A lone tyrosine is the only loop residue in an otherwise helical site on the target, a TetR family transcriptional regulator from Flavobacteriia. The binder is a 67-residue minibinder. Every structure and binding effect here is inferred by computation, not observed.

Target: MTRKKQILQTAALLFKERGYSAVTMRDLAAAMDMKAASLYNHISGKQEILATLILEVAHEFTTGMDAVELDDKSAFAKAEQLILLHIKIALEYTNALAVLNTDWMHLEGAAYQEYILLRKTYELDFKKILQSGISTGEFKNISVETMLFNLLSTLRSIYLWIPKKSATEVADLKKELPQILLTGISS

Starting binder: SRAEIEKMLRRAAVLLAMESDETTEAGARALIRAYLEAVGAGDVDPELFEELVRRYLRYKKRYLEMQ

This is the structural model for those sequences.
């Protein structure tokens, strides 16, 4: 693991625990047992760290959505795959996903614009899958906006749960959450 | 790794969509080809190349809509 990756992992934990605004470069250097000047050999500042953490996770969602859209499956199966994608990312990117959910508004400049573009596109793509399911009769003919709100409100909150769960509980979640979320909208 | 390189290329398609003025499929193909050559990735699978072009055009459309 590179030194830059070690810095990013430590920063993600500190940002998750204390919030982006409360963590200084000196705090990070102390946590890494480094001089602050040595940190600047690897990264330009706190904004670069934040952008790297958030955009890596945002691109995981983007790539996962692109794969789901290309798959030749029903709208129900695609929605199920997206629910499982959220669980997978919450497991693989525990600290960085927490930072994304709590600190995205601290992004500046081009990184902010990139994140907003990715987020909006993901929401529109999810909506298209739900609309497709309404058109095929897989989903009830009710407000797609309400469906999307319900699904994303739950899915964007699972990062609060996942760190507290055993492997058995995670396996149960993967089986049960799609049923819970999708049965209410199914025809 | 190959997976890491492909991840970087997929992000690059989004970044190019934010930076470039190109809105046509032919122009997007030329832009993606030129970028791949510039970064030493000119030998990507045709399927990945087509994916990058589709990604550029999708995000270009979304980016313009947000302006």
């Amino acid at each position: 693991m590179t030194r830059k990756k070690q810095i990013l992992q430590t920063a993600a934990l500190l940002f998750k625990e204390r919030g982006y605004s409360a963590v200084t470069m000196r705090d990070l250097a102390a946590a890494m047992d480094m001089k602050a000047a040595s940190l600047y050999n690897h990264i330009s500042g706190k904004q670069e760290i934040l952008a790297t953490l958030i955009l890596e996770v945002a691109h995981e969602f983007t790539t996962g959505m692109d794969a789901v859209e290309l798959d030749d499956k029903s709208a129900f199966a695609k929605a199920e795959q997206l629910i499982l994608l959220h669980i997978k990312i919450a497991l693989e990117y525990t600290n960085a996903l927490a930072v994304l959910n709590t600190d995205w508004m601290h992004l500046e400049g081009a990184a902010y614009q990139e994140y907003i573009l990715l987020r909006k596109t993901y929401e529109l793509d999810f909506k298209k899958i739900l609309q497709s399911g309404i058109s095929t009769g897989e989903f009830k003919n009710i407000s797609v906006e309400t469906m999307l709100f319900n699904l994303l409100s739950t899915l964007r909150s699972i990062y609060l749960w996942i760190p507290k769960k055993s492997a058995t509980e995670v396996a149960d979640l993967k089986k049960e959450l799609p049923q819970i979320l999708l049965t209410g909208i199914s025809s | 790794s190959r997976a890491e390189i492909e991840k970087m290329l997929r992000r690059a398609a989004v970044l190019l969509a934010m930076e470039s003025d190109e809105t046509t499929e032919a122009g997007a193909r030329a832009l993606i080809r030129a970028y791949l050559e510039a970064v030493g990735a000119g030998d990507v699978d045709p399927e990945l190349f087509e994916e990058l072009v589709r990604r550029y055009l999708r995000y270009k459309k979304r980016y313009l809509e947000m302006q």

The binder meets the site with helices 1 and 3. Mutations always refer to the binder, and the starting design is the first running best.

Q: Is the R11K/M18Y mutant predicted to retain less affinity than the running best?

A: Yes, far less. On helix 1, R11 lies against target H59 and pairs with E114, while M18 touches target Q113, E114 and L117. Lysine keeps the charge with less reach, and tyrosine is stiffer than methionine. With no reliable pose, neither can be singled out.

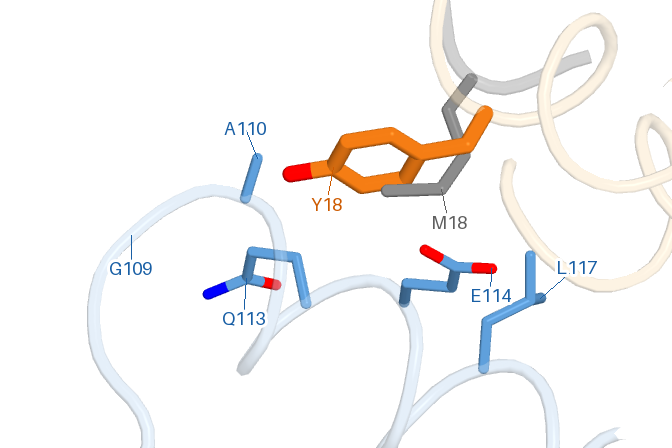
M18Y near target Q113, E114 and L117, with the old side chain gray, the new one orange and target residues blue. Each close-up shows one of several predicted models, with close polar atoms joined by dashes; the text goes by what most predictions agree on, which may be fewer bonds.

Q: True or false: T24D with Y59H would cost the binder some predicted binding.

A: False; it gains, and both mutations carry forward. Loop position 24 makes no lasting contact either way. On helix 3, Y59 touches target T62, L117, L118 and T121, and the smaller histidine keeps L117 and T121. Binder R54 now reaches target L70, and R58 reaches T121, so the helix may seat better, although E51 nears the like-charged target D66.

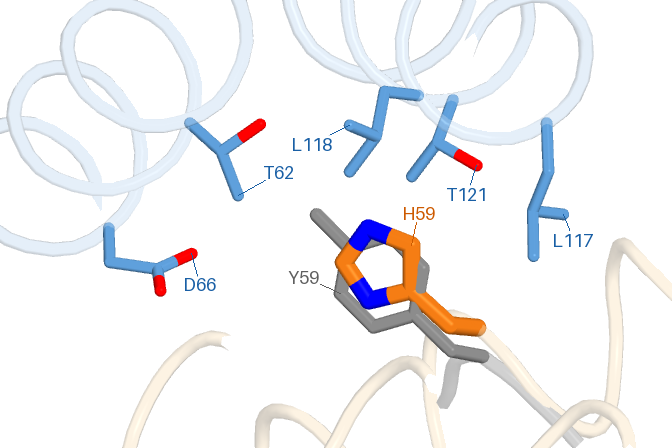
Y59H among target T62, L117, L118 and T121.

Q: Can V14K/H59I out-bind the running best in the model?

A: No, it falls far short, with no dependable pose. V14, on helix 1, nestles against target H59 and L118, where a lysine's charge could be costly to bury. Isoleucine also replaces the ring resting on target L117 and T121, so the cause is unresolved.

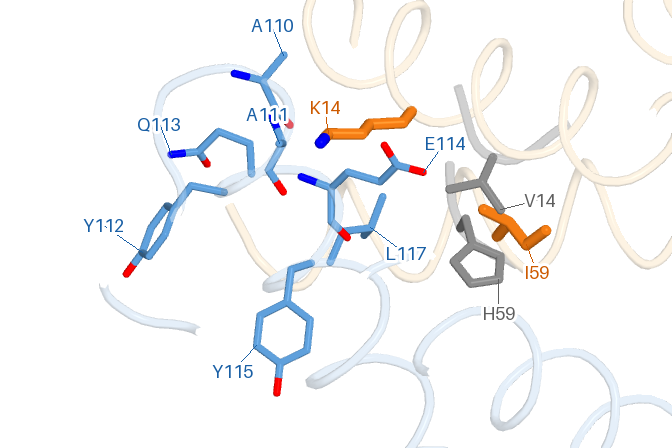
V14K and H59I laid onto the earlier pose, near target Q113, E114 and L117.

Q: Predicted gain, loss or no change from H59D with R62K?

A: A large loss, leaving the pose uncertain. Aspartate puts a charge where histidine meets target L117 and T121. A turn along helix 3, lysine shortens the arginine lying across target L117, K120, T121 and L124. Either could disturb this largely nonpolar patch.

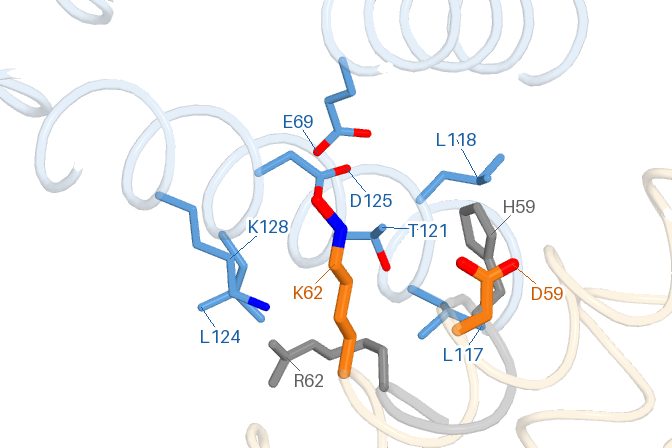
R62K and H59D near target L117, T121 and L124.

Q: Is it true that D21G would leave predicted binding unaffected?

A: No, it rises, and G21 is kept. Neither residue at this loop position holds a contact with the target, so contacts do not explain the gain. Glycine may ease the turn after helix 1.

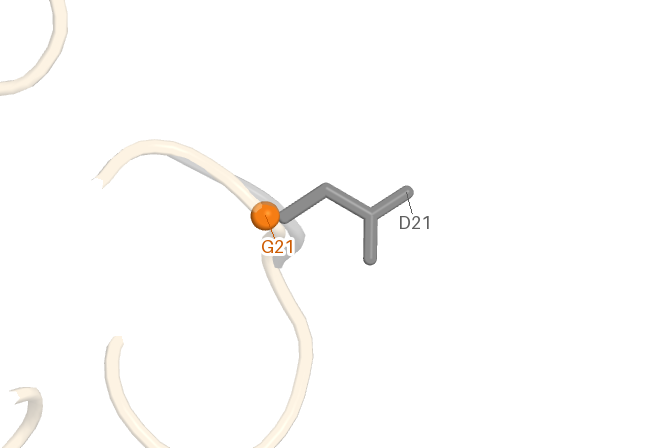
D21G, with no target residue close enough to draw.

Q: Where does A3E/E51Q belong: predicted stronger binder, weaker binder or no change?

A: Essentially no change, so neither is kept. Position 3, on helix 1, stays clear of the target. On helix 3, glutamine removes the like charge near target D66 and just grazes L70. Binder K7 gains a hydrogen bond to target Y93, and R55 touches target T62, without evident benefit.

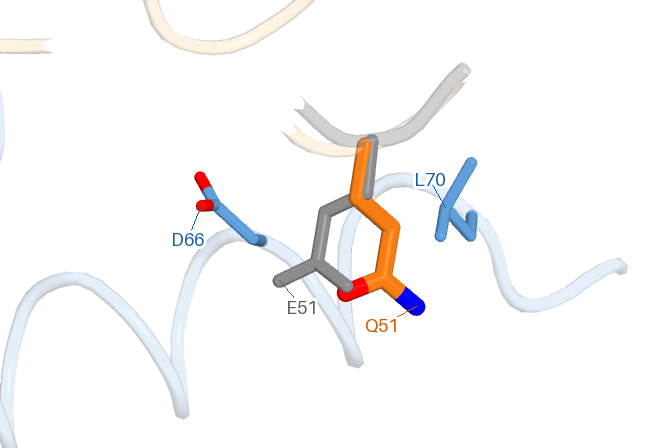
E51Q beside target D66 and L70.

Q: Does K7R/H59E retain less modelled affinity than the running best?

A: Yes, much less, and no clear pose emerges. K7, on helix 1, forms a salt bridge with target E60, which arginine could in principle preserve. Glutamate brings charge against target L117 and T121, making it the likelier culprit, though it is not tested alone.

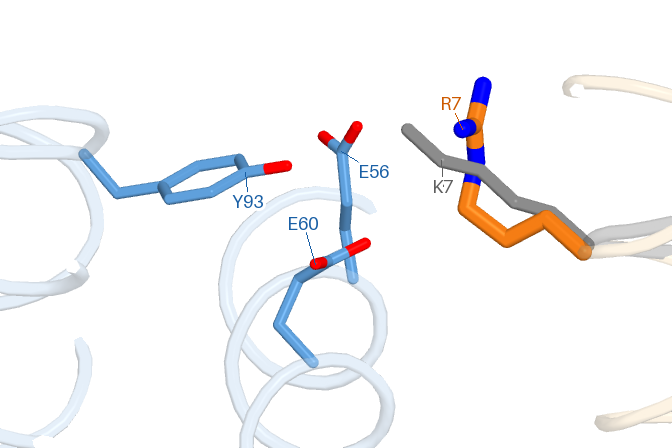
K7R laid onto the earlier pose, near target E56, E60 and Y93.

Q: True or false: R62L would cost some predicted binding.

A: True, binding drops. Arginine on helix 3 spans target L117, T121 and L124, whereas leucine touches L117, K120 and T121. New contacts from binder R10 to target T63 and R58 to D125 do not compensate. Arginine's reach, or its charge on an acidic site, may matter more than added hydrophobicity.

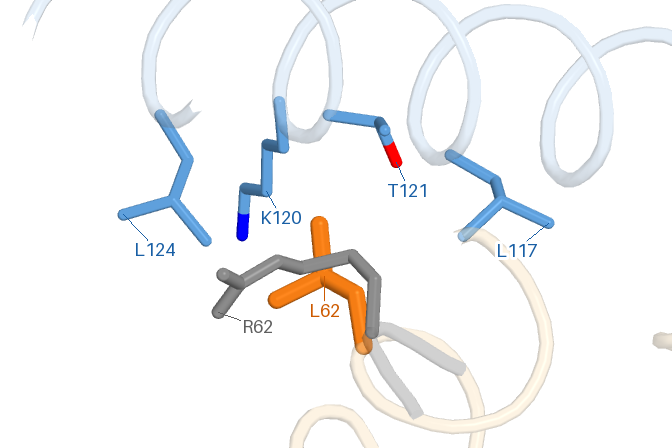
R62L near target L117, K120, T121 and L124.

Q: Is R55M/Y63T expected to out-bind the running best?

A: No, it falls well short and has no trustworthy pose. On helix 3, R55 hydrogen-bonds to target T63 and pairs with D66, while binder Y63 covers target L117. Methionine lacks those polar groups and threonine offers less surface, so both are plausible causes.

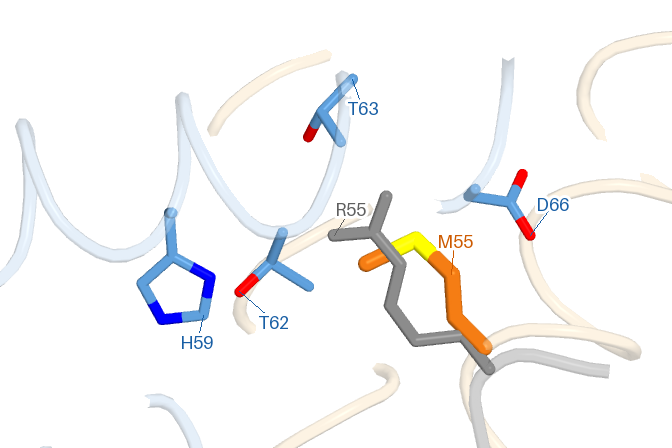
R55M near target T62, T63 and D66.

Q: Computed gain, loss or no change from M18Y with R58H?

A: A large loss. Tyrosine on helix 1 keeps target L117 and trades Q113 and E114 for L118, which binder V14 no longer touches. On helix 3, arginine's salt bridges to target D66, E69 and D125 give way to histidine's hydrogen bonds with E69 and D125. Binder R62 pairs with D125 too, but lost charge, crowding or both may outweigh that.

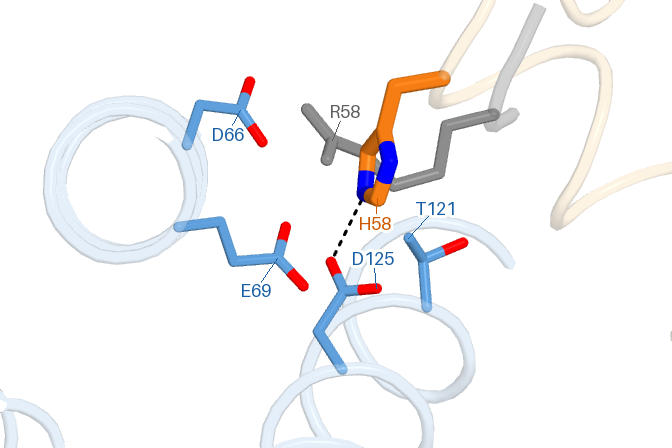
R58H near target D66, E69, T121 and D125.

Q: Would L15R leave predicted binding unaffected?

A: No, it drops sharply. Leucine on helix 1 rests against target E114. Arginine might seem a natural partner for that glutamate, yet it forms no lasting contact, and binder R54 loses target L70. Nonpolar contact appears to serve better here.

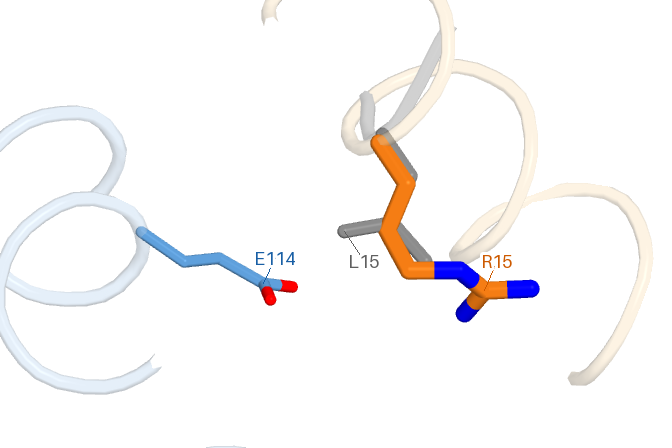
L15R beside target E114.

Q: Which bin does the model give H59Y: stronger, weaker or no change?

A: Weaker. Restoring tyrosine on helix 3 adds target T62 and L118 to L117 and T121, but binder R54 loses target L70, R58 loses T121 and R62 loses L117. The larger ring may prop its neighbors away. This reversal supports histidine's own part in the earlier gain.

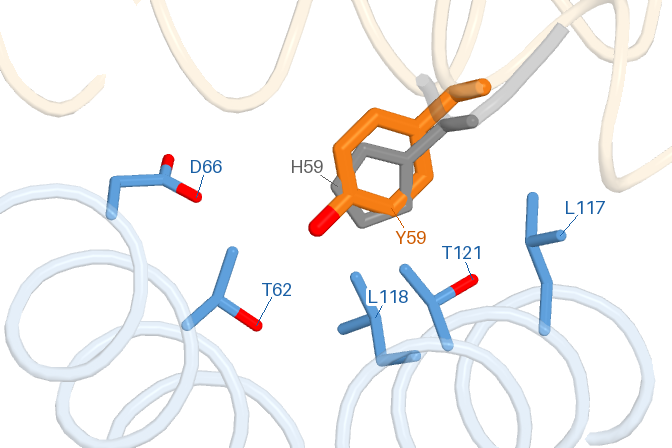
H59Y among target T62, L117, L118 and T121.

Q: Is R11L/R55L predicted to retain less affinity than the running best?

A: Yes, far less, with no settled pose. Leucine cannot reproduce the salt bridge from R11 on helix 1 to target E114, or the bonds from R55 on helix 3 to target T63 and D66. Losing polar partners on both helices probably hurts, in unknown proportions.

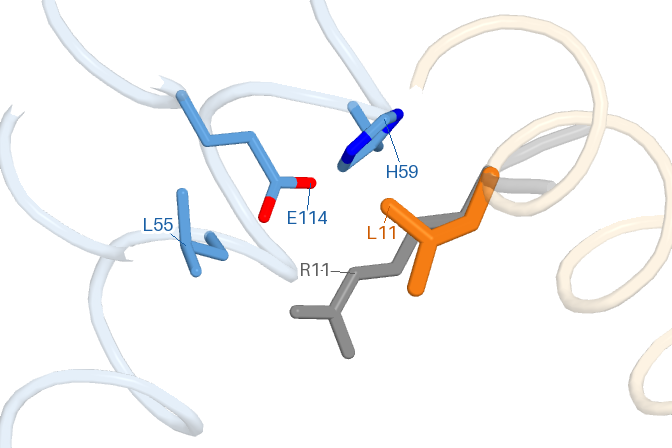
R11L laid onto the earlier pose, near target L55, H59 and E114.

Q: True or false: M18R with R58E would cost predicted binding.

A: True, a great deal, and the pose is unreliable. Arginine adds charge where methionine on helix 1 lies against target Q113, E114 and L117. Glutamate reverses the charge that helix 3 presents to target D66, E69 and D125. Repulsion is a likely contributor, though not isolated.

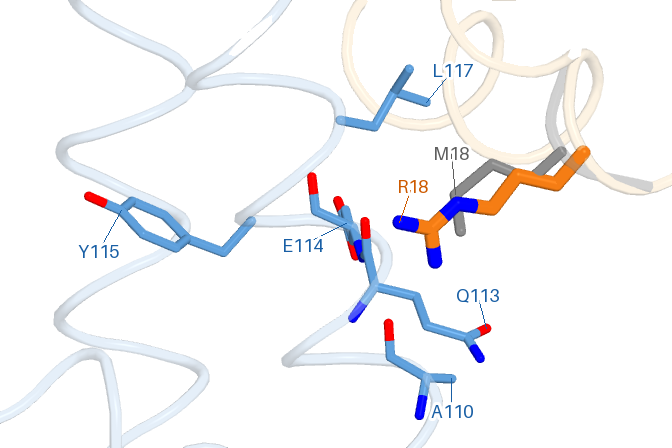
M18R laid onto the earlier pose, near target Q113, E114 and L117.

Q: Can E4D/R55Q out-bind the running best, as modelled?

A: Yes, it can, and both mutations carry forward. Aspartate on helix 1 preserves the salt bridge to target K5. On helix 3, glutamine gives up arginine's bonds to target T63 and D66, instead hydrogen-bonding to the backbone of target T62 and resting against D66. Binder R10 also reaches target T63. Shorter side chains may fit more snugly, but neither earns separate credit.

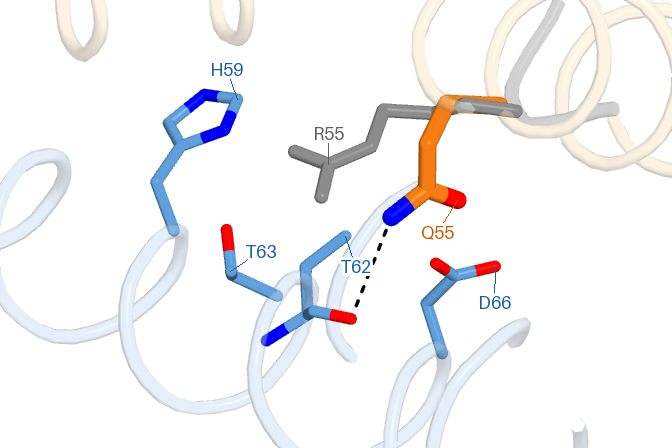
R55Q near target T62, T63 and D66.

Q: Expected gain, loss or no change from K7H with R54L?

A: A large loss, without a credible pose. In the running best, K7 on helix 1 pairs with target E56 and E60, while R54 on helix 3 pairs with D66 and touches L70. Both mutations remove positive charge facing acidic residues, a plausible shared cause.

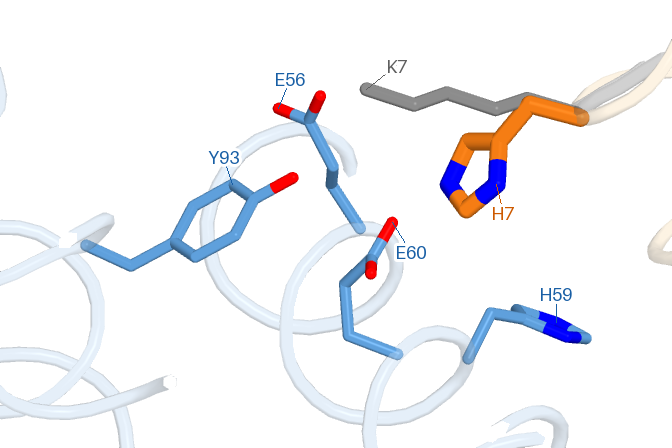
K7H laid onto the earlier pose, near target E56, E60 and Y93.

Q: Is it true that H59L would leave computed binding unaffected?

A: No, it drops. Leucine on helix 3 touches target L117, L118 and T121, just as histidine now does, while binder L15 loses target E114. The contacts explain little, though histidine's flat, polar ring may suit the patch's edge better.

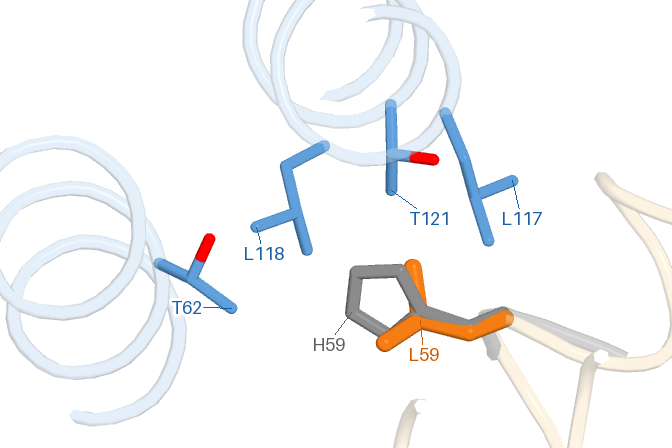
H59L near target T62, L117, L118 and T121.

The overall best carries E4D, D21G, T24D, R55Q and Y59H. It is predicted to bind far better than the start, with a confidently modelled interface.

Final binder: SRADIEKMLRRAAVLLAMESGETDEAGARALIRAYLEAVGAGDVDPELFEELVRQYLRHKKRYLEMQ

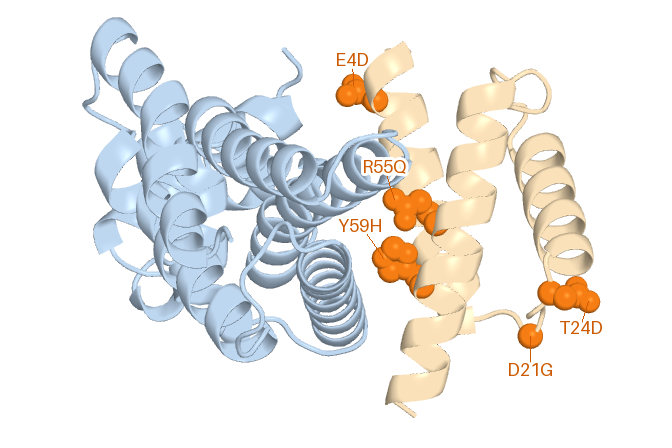
The final complex, with the target pale blue, the binder pale orange and side chains that differ from the start as orange spheres.

So what does this target want? The predictions favor nonpolar cover around target L117, L118 and E114, supplied by binder V14, L15, M18, Y63 and M66. At binder position 59, they prefer compact histidine to tyrosine or leucine, and at 62, long arginine to leucine.

Around that patch, they favor positive side chains facing the target's acids: binder K7 toward E56 and E60, R11 toward E114, and R54 and R58 toward D66, with R58 also reaching E69 and D125. The favored design also has an acid at position 4 for target K5, a neutral hydrogen-bonding glutamine at 55 and glycine in the loop at 21.

The predictions discourage arginine at 15 and, less certainly because these mutations come in pairs, charge at 14, 18 or 59, tyrosine at 18, a small residue at 63, purely nonpolar residues at 55, and removing or reversing the positive charges that face the acidic rim.